User: The target is a CopG family transcriptional regulator from Desulfovibrio: MDKRMGVVSVIVGNRQQDAGMVNDIISRHGELVLARMGVPCRDRGVSVIALIIEATTNEVGSLTGQLGSLPSVRVKSSLV
The starting binder is a nanobody, numbered sequentially along its chain: QVQLQESGGGLVQAGGSLRLSCAASGRGENIVVEAWFRQTPGKEREFVAAILVKGGRTLYADSVKGRLTISRGNAKNTVSLQMNVLKPDDTAVYYCAAQRRPGKKRHEYWGQGTQVTVSS
How does it sit?

Expert: All structures and binding changes here are computed predictions, not observations. The nanobody lies across the target's strands. Framework residues Phe37, Arg45, Phe47 and Trp110 cover a nonpolar patch that includes target Val7, Met37, Val39 and Pro40. CDR2 rests on target Met5, with its Arg57 forming a salt bridge to target Glu54, while CDR3 follows the target strand from Leu34 to Gly38.

User: Evaluate lysine 54 to arginine: better binder, worse binder, or equivalent?

Expert: Equivalent, by prediction. Neither side chain makes lasting contact from this CDR2 position, and the charge is unchanged. The starting design remains the incumbent.

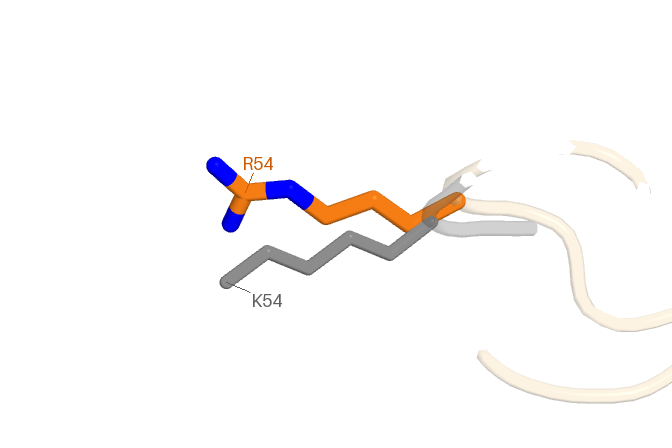
Lysine 54 to arginine, with the old side chain gray and the new one orange; target residues, blue in close-ups, are too distant to appear here. Dashes in these pictures mark polar contacts in a single prediction; the discussion ignores those that don't recur across predictions.

User: Classify glutamine 99 to alanine as affinity-enhancing, affinity-reducing, or neutral.

Expert: Predicted to be affinity-enhancing, so it becomes the incumbent. In CDR3, Gln99 lies against target Ala35 and hydrogen-bonds to the backbone of target Arg36. Ala99 touches target Met37 instead, while binder Pro102 reaches Ala35 and His107 picks up a bond to the Arg36 backbone. The smaller side chain probably lets the loop settle more comfortably.

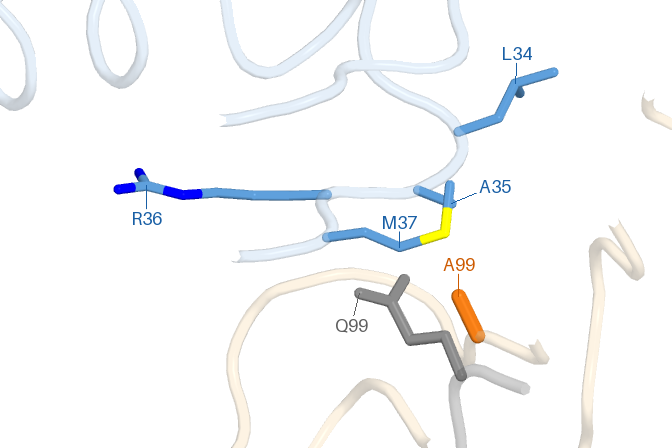
Glutamine 99 to alanine, beside target Ala35, Arg36 and Met37.

User: Does valine 32 to threonine raise, lower, or preserve binding?

Expert: It preserves predicted binding. Val32 in CDR1 only grazes target Leu34, whereas threonine hydrogen-bonds to that residue's backbone. CDR3 gains backbone bonds too, but loses the Pro102 contact and the His107 bond. The changes may cancel, and valine stays.

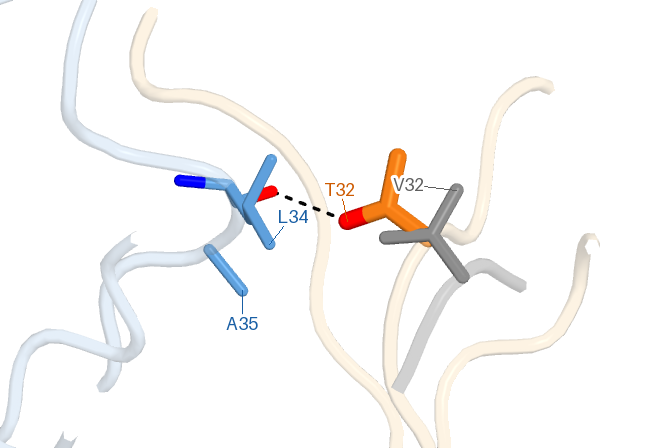
Valine 32 to threonine, near target Leu34 and Ala35.

User: Is leucine 52 to tyrosine expected to increase affinity?

Expert: No; a large decrease is expected, and leucine stays. Leu52 in CDR2 rests on target Met5. Tyrosine keeps that contact and adds target Leu34, so touching more is evidently not enough. A rigid ring with a polar tip may fit this nonpolar spot poorly.

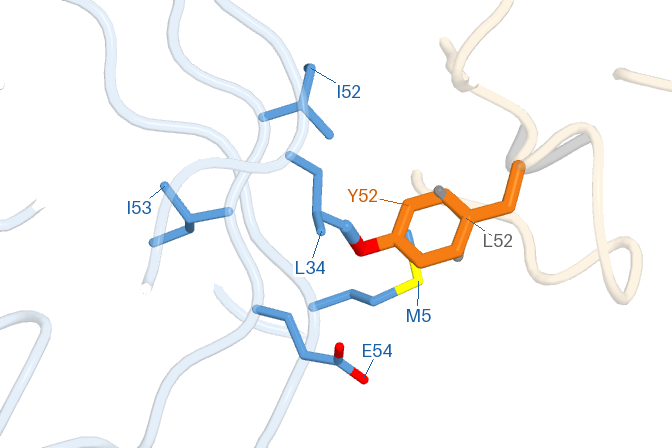
Leucine 52 to tyrosine, among target Met5, Leu34, Ile52 and Glu54.

User: How does histidine 107 to valine compare with the incumbent?

Expert: It is modelled as an equivalent binder and is not kept. His107 in CDR3 leans on target Arg36 and bonds to its backbone, while valine does neither. Those contacts appear dispensable.

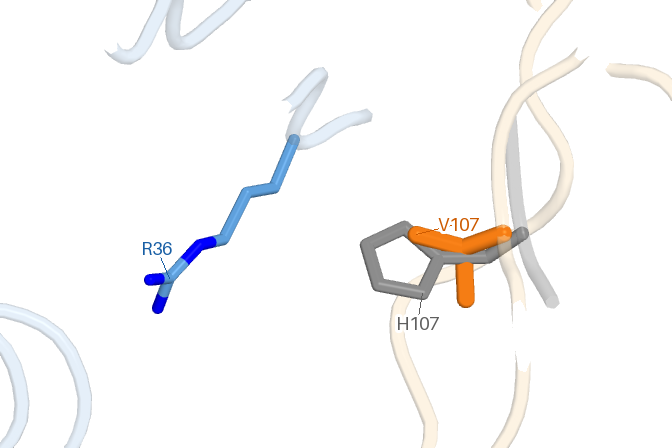
Histidine 107 to valine, next to target Arg36.

User: How would you classify arginine 57 to tyrosine?

Expert: Affinity-reducing, in the prediction. Tyrosine still lies against target Met5, but its neutral ring cannot replace the salt bridge to target Glu54. That lost charge pairing is the likely cost, and arginine stays.

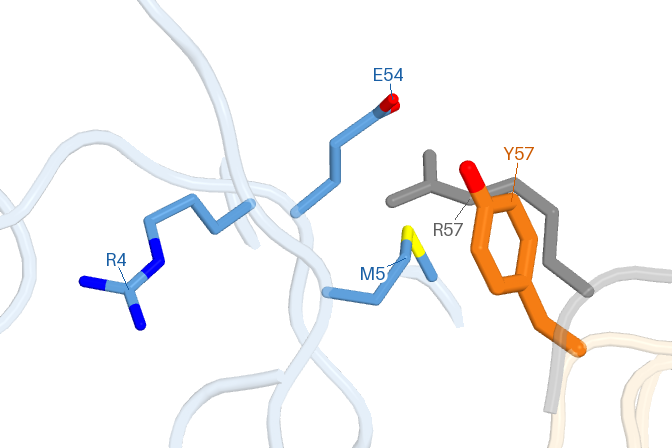
Arginine 57 to tyrosine, with target Arg4, Met5 and Glu54.

User: Indicate what leucine 52 to phenylalanine does to binding.

Expert: It lowers predicted binding, though less than tyrosine does. The ring extends leucine's contact with target Met5 to target Leu34 and Ile52, while binder Val33 loses its hold on Ile52. Both aromatics fall short, suggesting a problem of shape that the hydroxyl may aggravate. The incumbent stands.

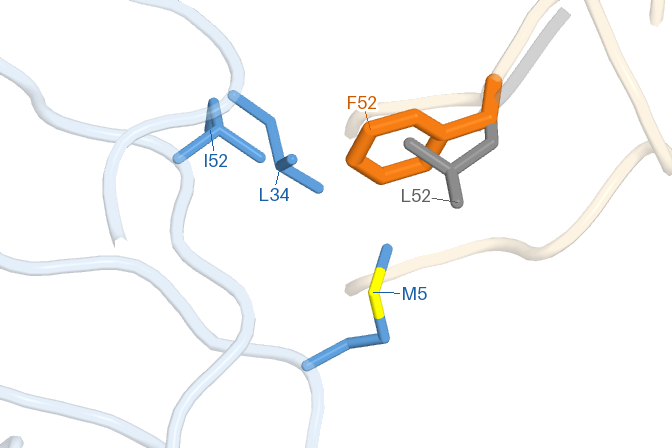
Leucine 52 to phenylalanine, against target Met5, Leu34 and Ile52.

User: Should arginine 100 to glycine increase affinity?

Expert: No; essentially no change is expected. Arg100 in CDR3 merely brushes target Leu34 and Ala35, and glycine is similarly peripheral. The side chain seems to contribute little, and the substitution is not carried forward.

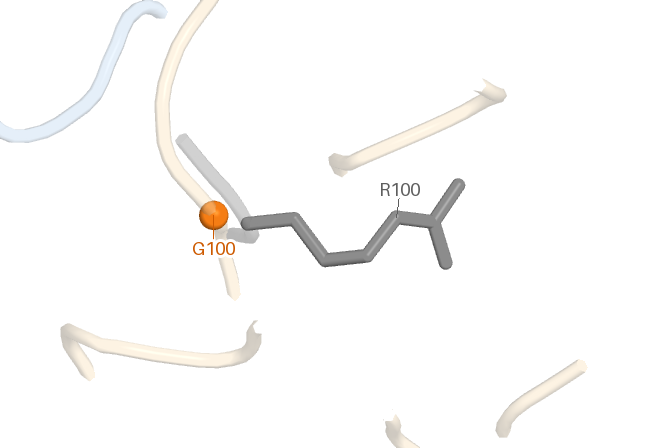
Arginine 100 to glycine, with no target residue near enough to show.

User: Evaluate alanine 99 to isoleucine.

Expert: A far worse binder, by prediction, so alanine stays. Isoleucine adds target Ala35 to alanine's contact with target Met37, but binder His107 leaves target Arg36 and Trp110 loses its bond to the backbone of target Gly38. Since alanine also outperforms glutamine, this position probably has little room.

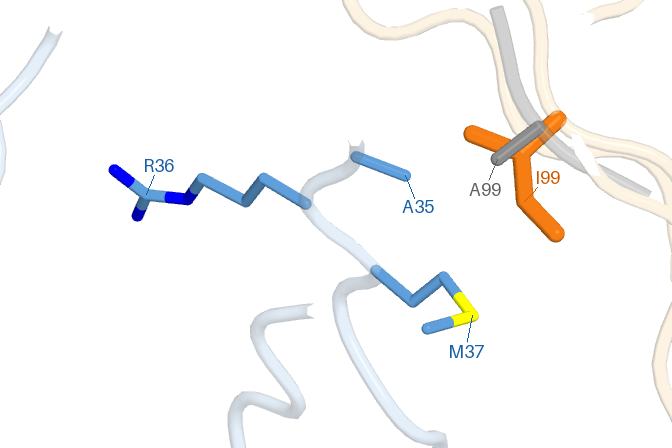
Alanine 99 to isoleucine, beside target Ala35, Arg36 and Met37.

User: Is alanine 50 to phenylalanine enhancing, reducing, or neutral?

Expert: Neutral in the model, and not adopted. Binder Ala50 in CDR2 hardly reaches target Ile52, while phenylalanine meets target Met5, Val7 and Ile52. Binder Leu59 loses Val7, however, so the ring may partly replace existing packing.

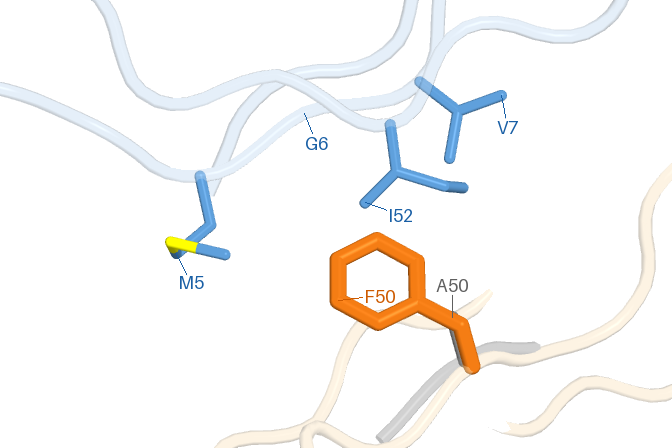
Alanine 50 to phenylalanine, over target Met5, Gly6, Val7 and Ile52.

User: Does arginine 57 to histidine raise, lower, or preserve binding?

Expert: It lowers computed binding, leaving the incumbent in place. Shorter and mostly uncharged, histidine keeps neither the contact with target Met5 nor the salt bridge to target Glu54. Tyrosine retains Met5 and also falls short, which points to the salt bridge as the shared loss.

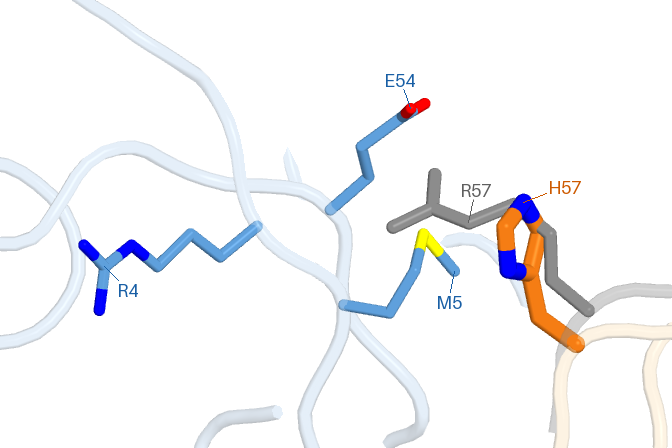
Arginine 57 to histidine, with target Arg4, Met5 and Glu54.

User: Are histidine 107 to serine and glutamate 108 to serine, together, expected to increase affinity?

Expert: Yes, an increase is expected, and this variant becomes the incumbent. Ser107 keeps the bond to the backbone of target Arg36 without histidine's packing, and Ser108 touches target Met37 as glutamate does. Less bulk, or less charge beside a methionine, may help, but neither substitution can be credited alone.

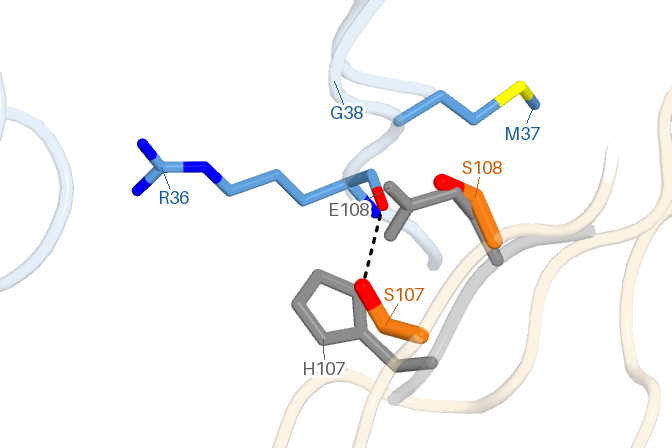
Histidine 107 to serine and glutamate 108 to serine, along target Arg36, Met37 and Gly38.

User: Is serine 108 to tryptophan better, worse, or equivalent?

Expert: A worse binder, by prediction, so serine stays. Tryptophan keeps target Met37 and also covers target Gly38, bonding to its backbone, but binder Ser107 loses its bond to target Arg36. The large ring may crowd this end of CDR3.

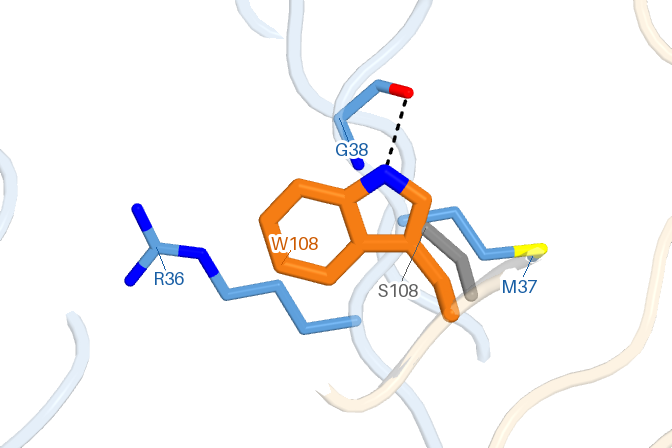
Serine 108 to tryptophan, by target Arg36, Met37 and Gly38.

User: Classify serine 108 to methionine.

Expert: Predicted to be strongly affinity-reducing, and not kept. Methionine likewise extends from target Met37 to Gly38, and the Ser107 bond again disappears. Large nonpolar side chains seem ill-suited here, although the contacts do not explain why methionine costs so much.

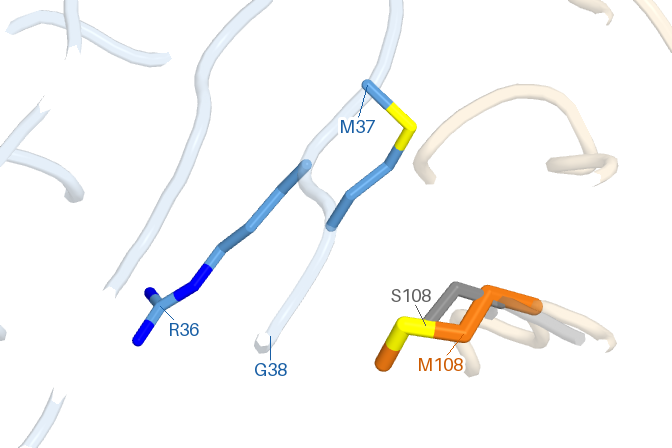
Serine 108 to methionine, by target Arg36, Met37 and Gly38.

User: What does proline 102 to tyrosine do to binding?

Expert: It raises predicted binding, giving a new incumbent. Pro102 in CDR3 sits on target Leu34 and Ala35. Tyrosine reaches Ile26 and Gly30 in a target helix, along with target Val33 and Arg36, and its backbone hydrogen-bonds to that of Leu34. The gain plausibly reflects both a ring covering fresh surface and a backbone NH, which proline lacks.

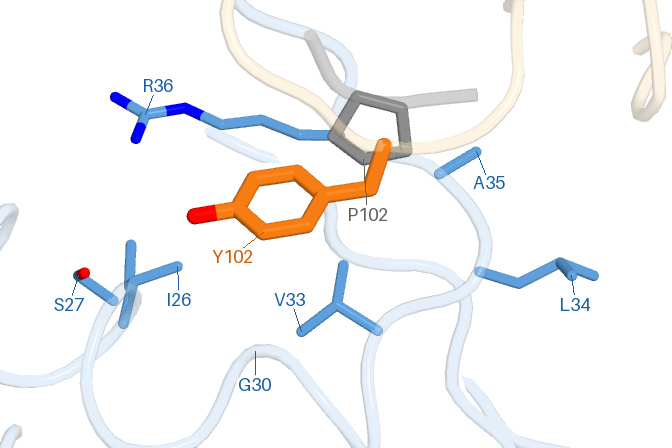
Proline 102 to tyrosine, among target Ile26, Gly30, Val33, Leu34 and Arg36.

User: Is valine 32 to isoleucine expected to increase affinity?

Expert: No; about the same affinity is expected, and valine stays. The longer side chain turns a glancing touch on target Leu34 into real packing, but binder Leu52 loses that same residue. One contact may simply replace another.

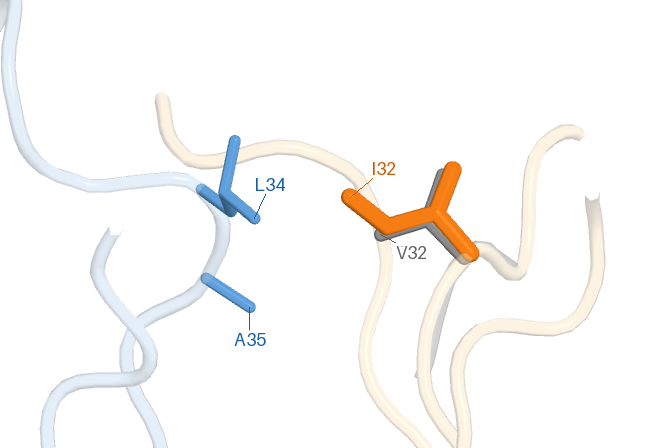
Valine 32 to isoleucine, near target Leu34 and Ala35.

User: Evaluate valine 32 to isoleucine combined with arginine 106 to leucine.

Expert: A worse binder, by prediction, and not adopted. Ile32 now meets target Ala35, and Leu106 in CDR3 lies against target Arg36, where Arg106 has no lasting contact. Meanwhile binder Val33, Leu52 and Leu59 lose target Ile52, Leu34 and Val7, respectively. Isoleucine alone is neutral, so the cost probably comes from Leu106 or the pairing, perhaps by shifting the pose.

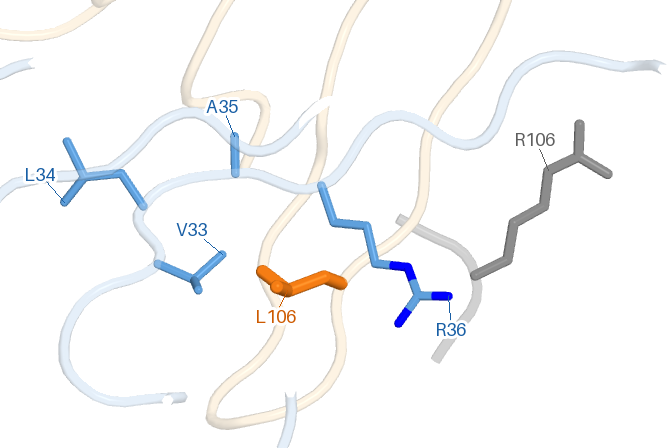
Arginine 106 to leucine near target Val33, Leu34, Ala35 and Arg36, with the old binder overlaid on the new pose.

User: Which design comes out best overall?

Expert: The incumbent carrying Ala99, Tyr102, Ser107 and Ser108 is predicted to bind far better than the start, with a confidently modelled interface.
Its sequence is: QVQLQESGGGLVQAGGSLRLSCAASGRGENIVVEAWFRQTPGKEREFVAAILVKGGRTLYADSVKGRLTISRGNAKNTVSLQMNVLKPDDTAVYYCAAARRYGKKRSSYWGQGTQVTVSS

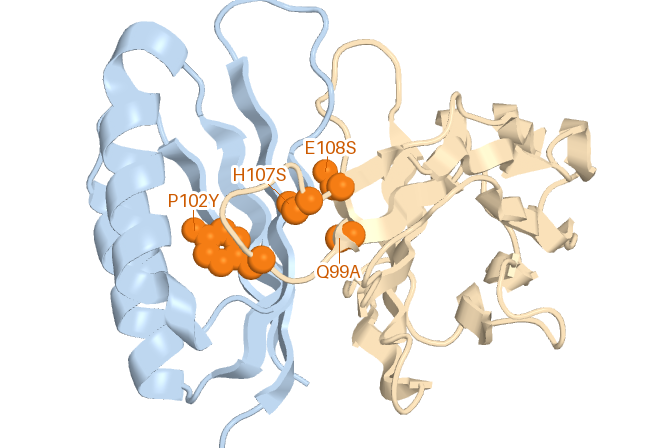
The final complex, with the target pale blue, the binder pale orange and the side chains that differ from the start as orange spheres.

User: What does this target want from a binder?

Expert: The predictions favor nonpolar coverage of its strands, with binder Phe37 and Trp110 on target Met37, and Phe47 and Leu59 on target Val7. In CDR2, they favor leucine at 52 against target Met5 and arginine at 57 to pair with target Glu54. In CDR3, they favor small side chains along target Arg36 and Met37, namely alanine at 99 and serines at 107 and 108, plus tyrosine at 102 reaching the helix.

The substitutions tried singly at binder positions 32, 50, 54 and 100 make little predicted difference. The predictions argue against aromatics at 52, losing the positive charge at 57, bulk at 99 or 108, and pairing Leu106 with Ile32. Extra contacts alone are a poor guide, since several variants that add them are predicted to bind less well.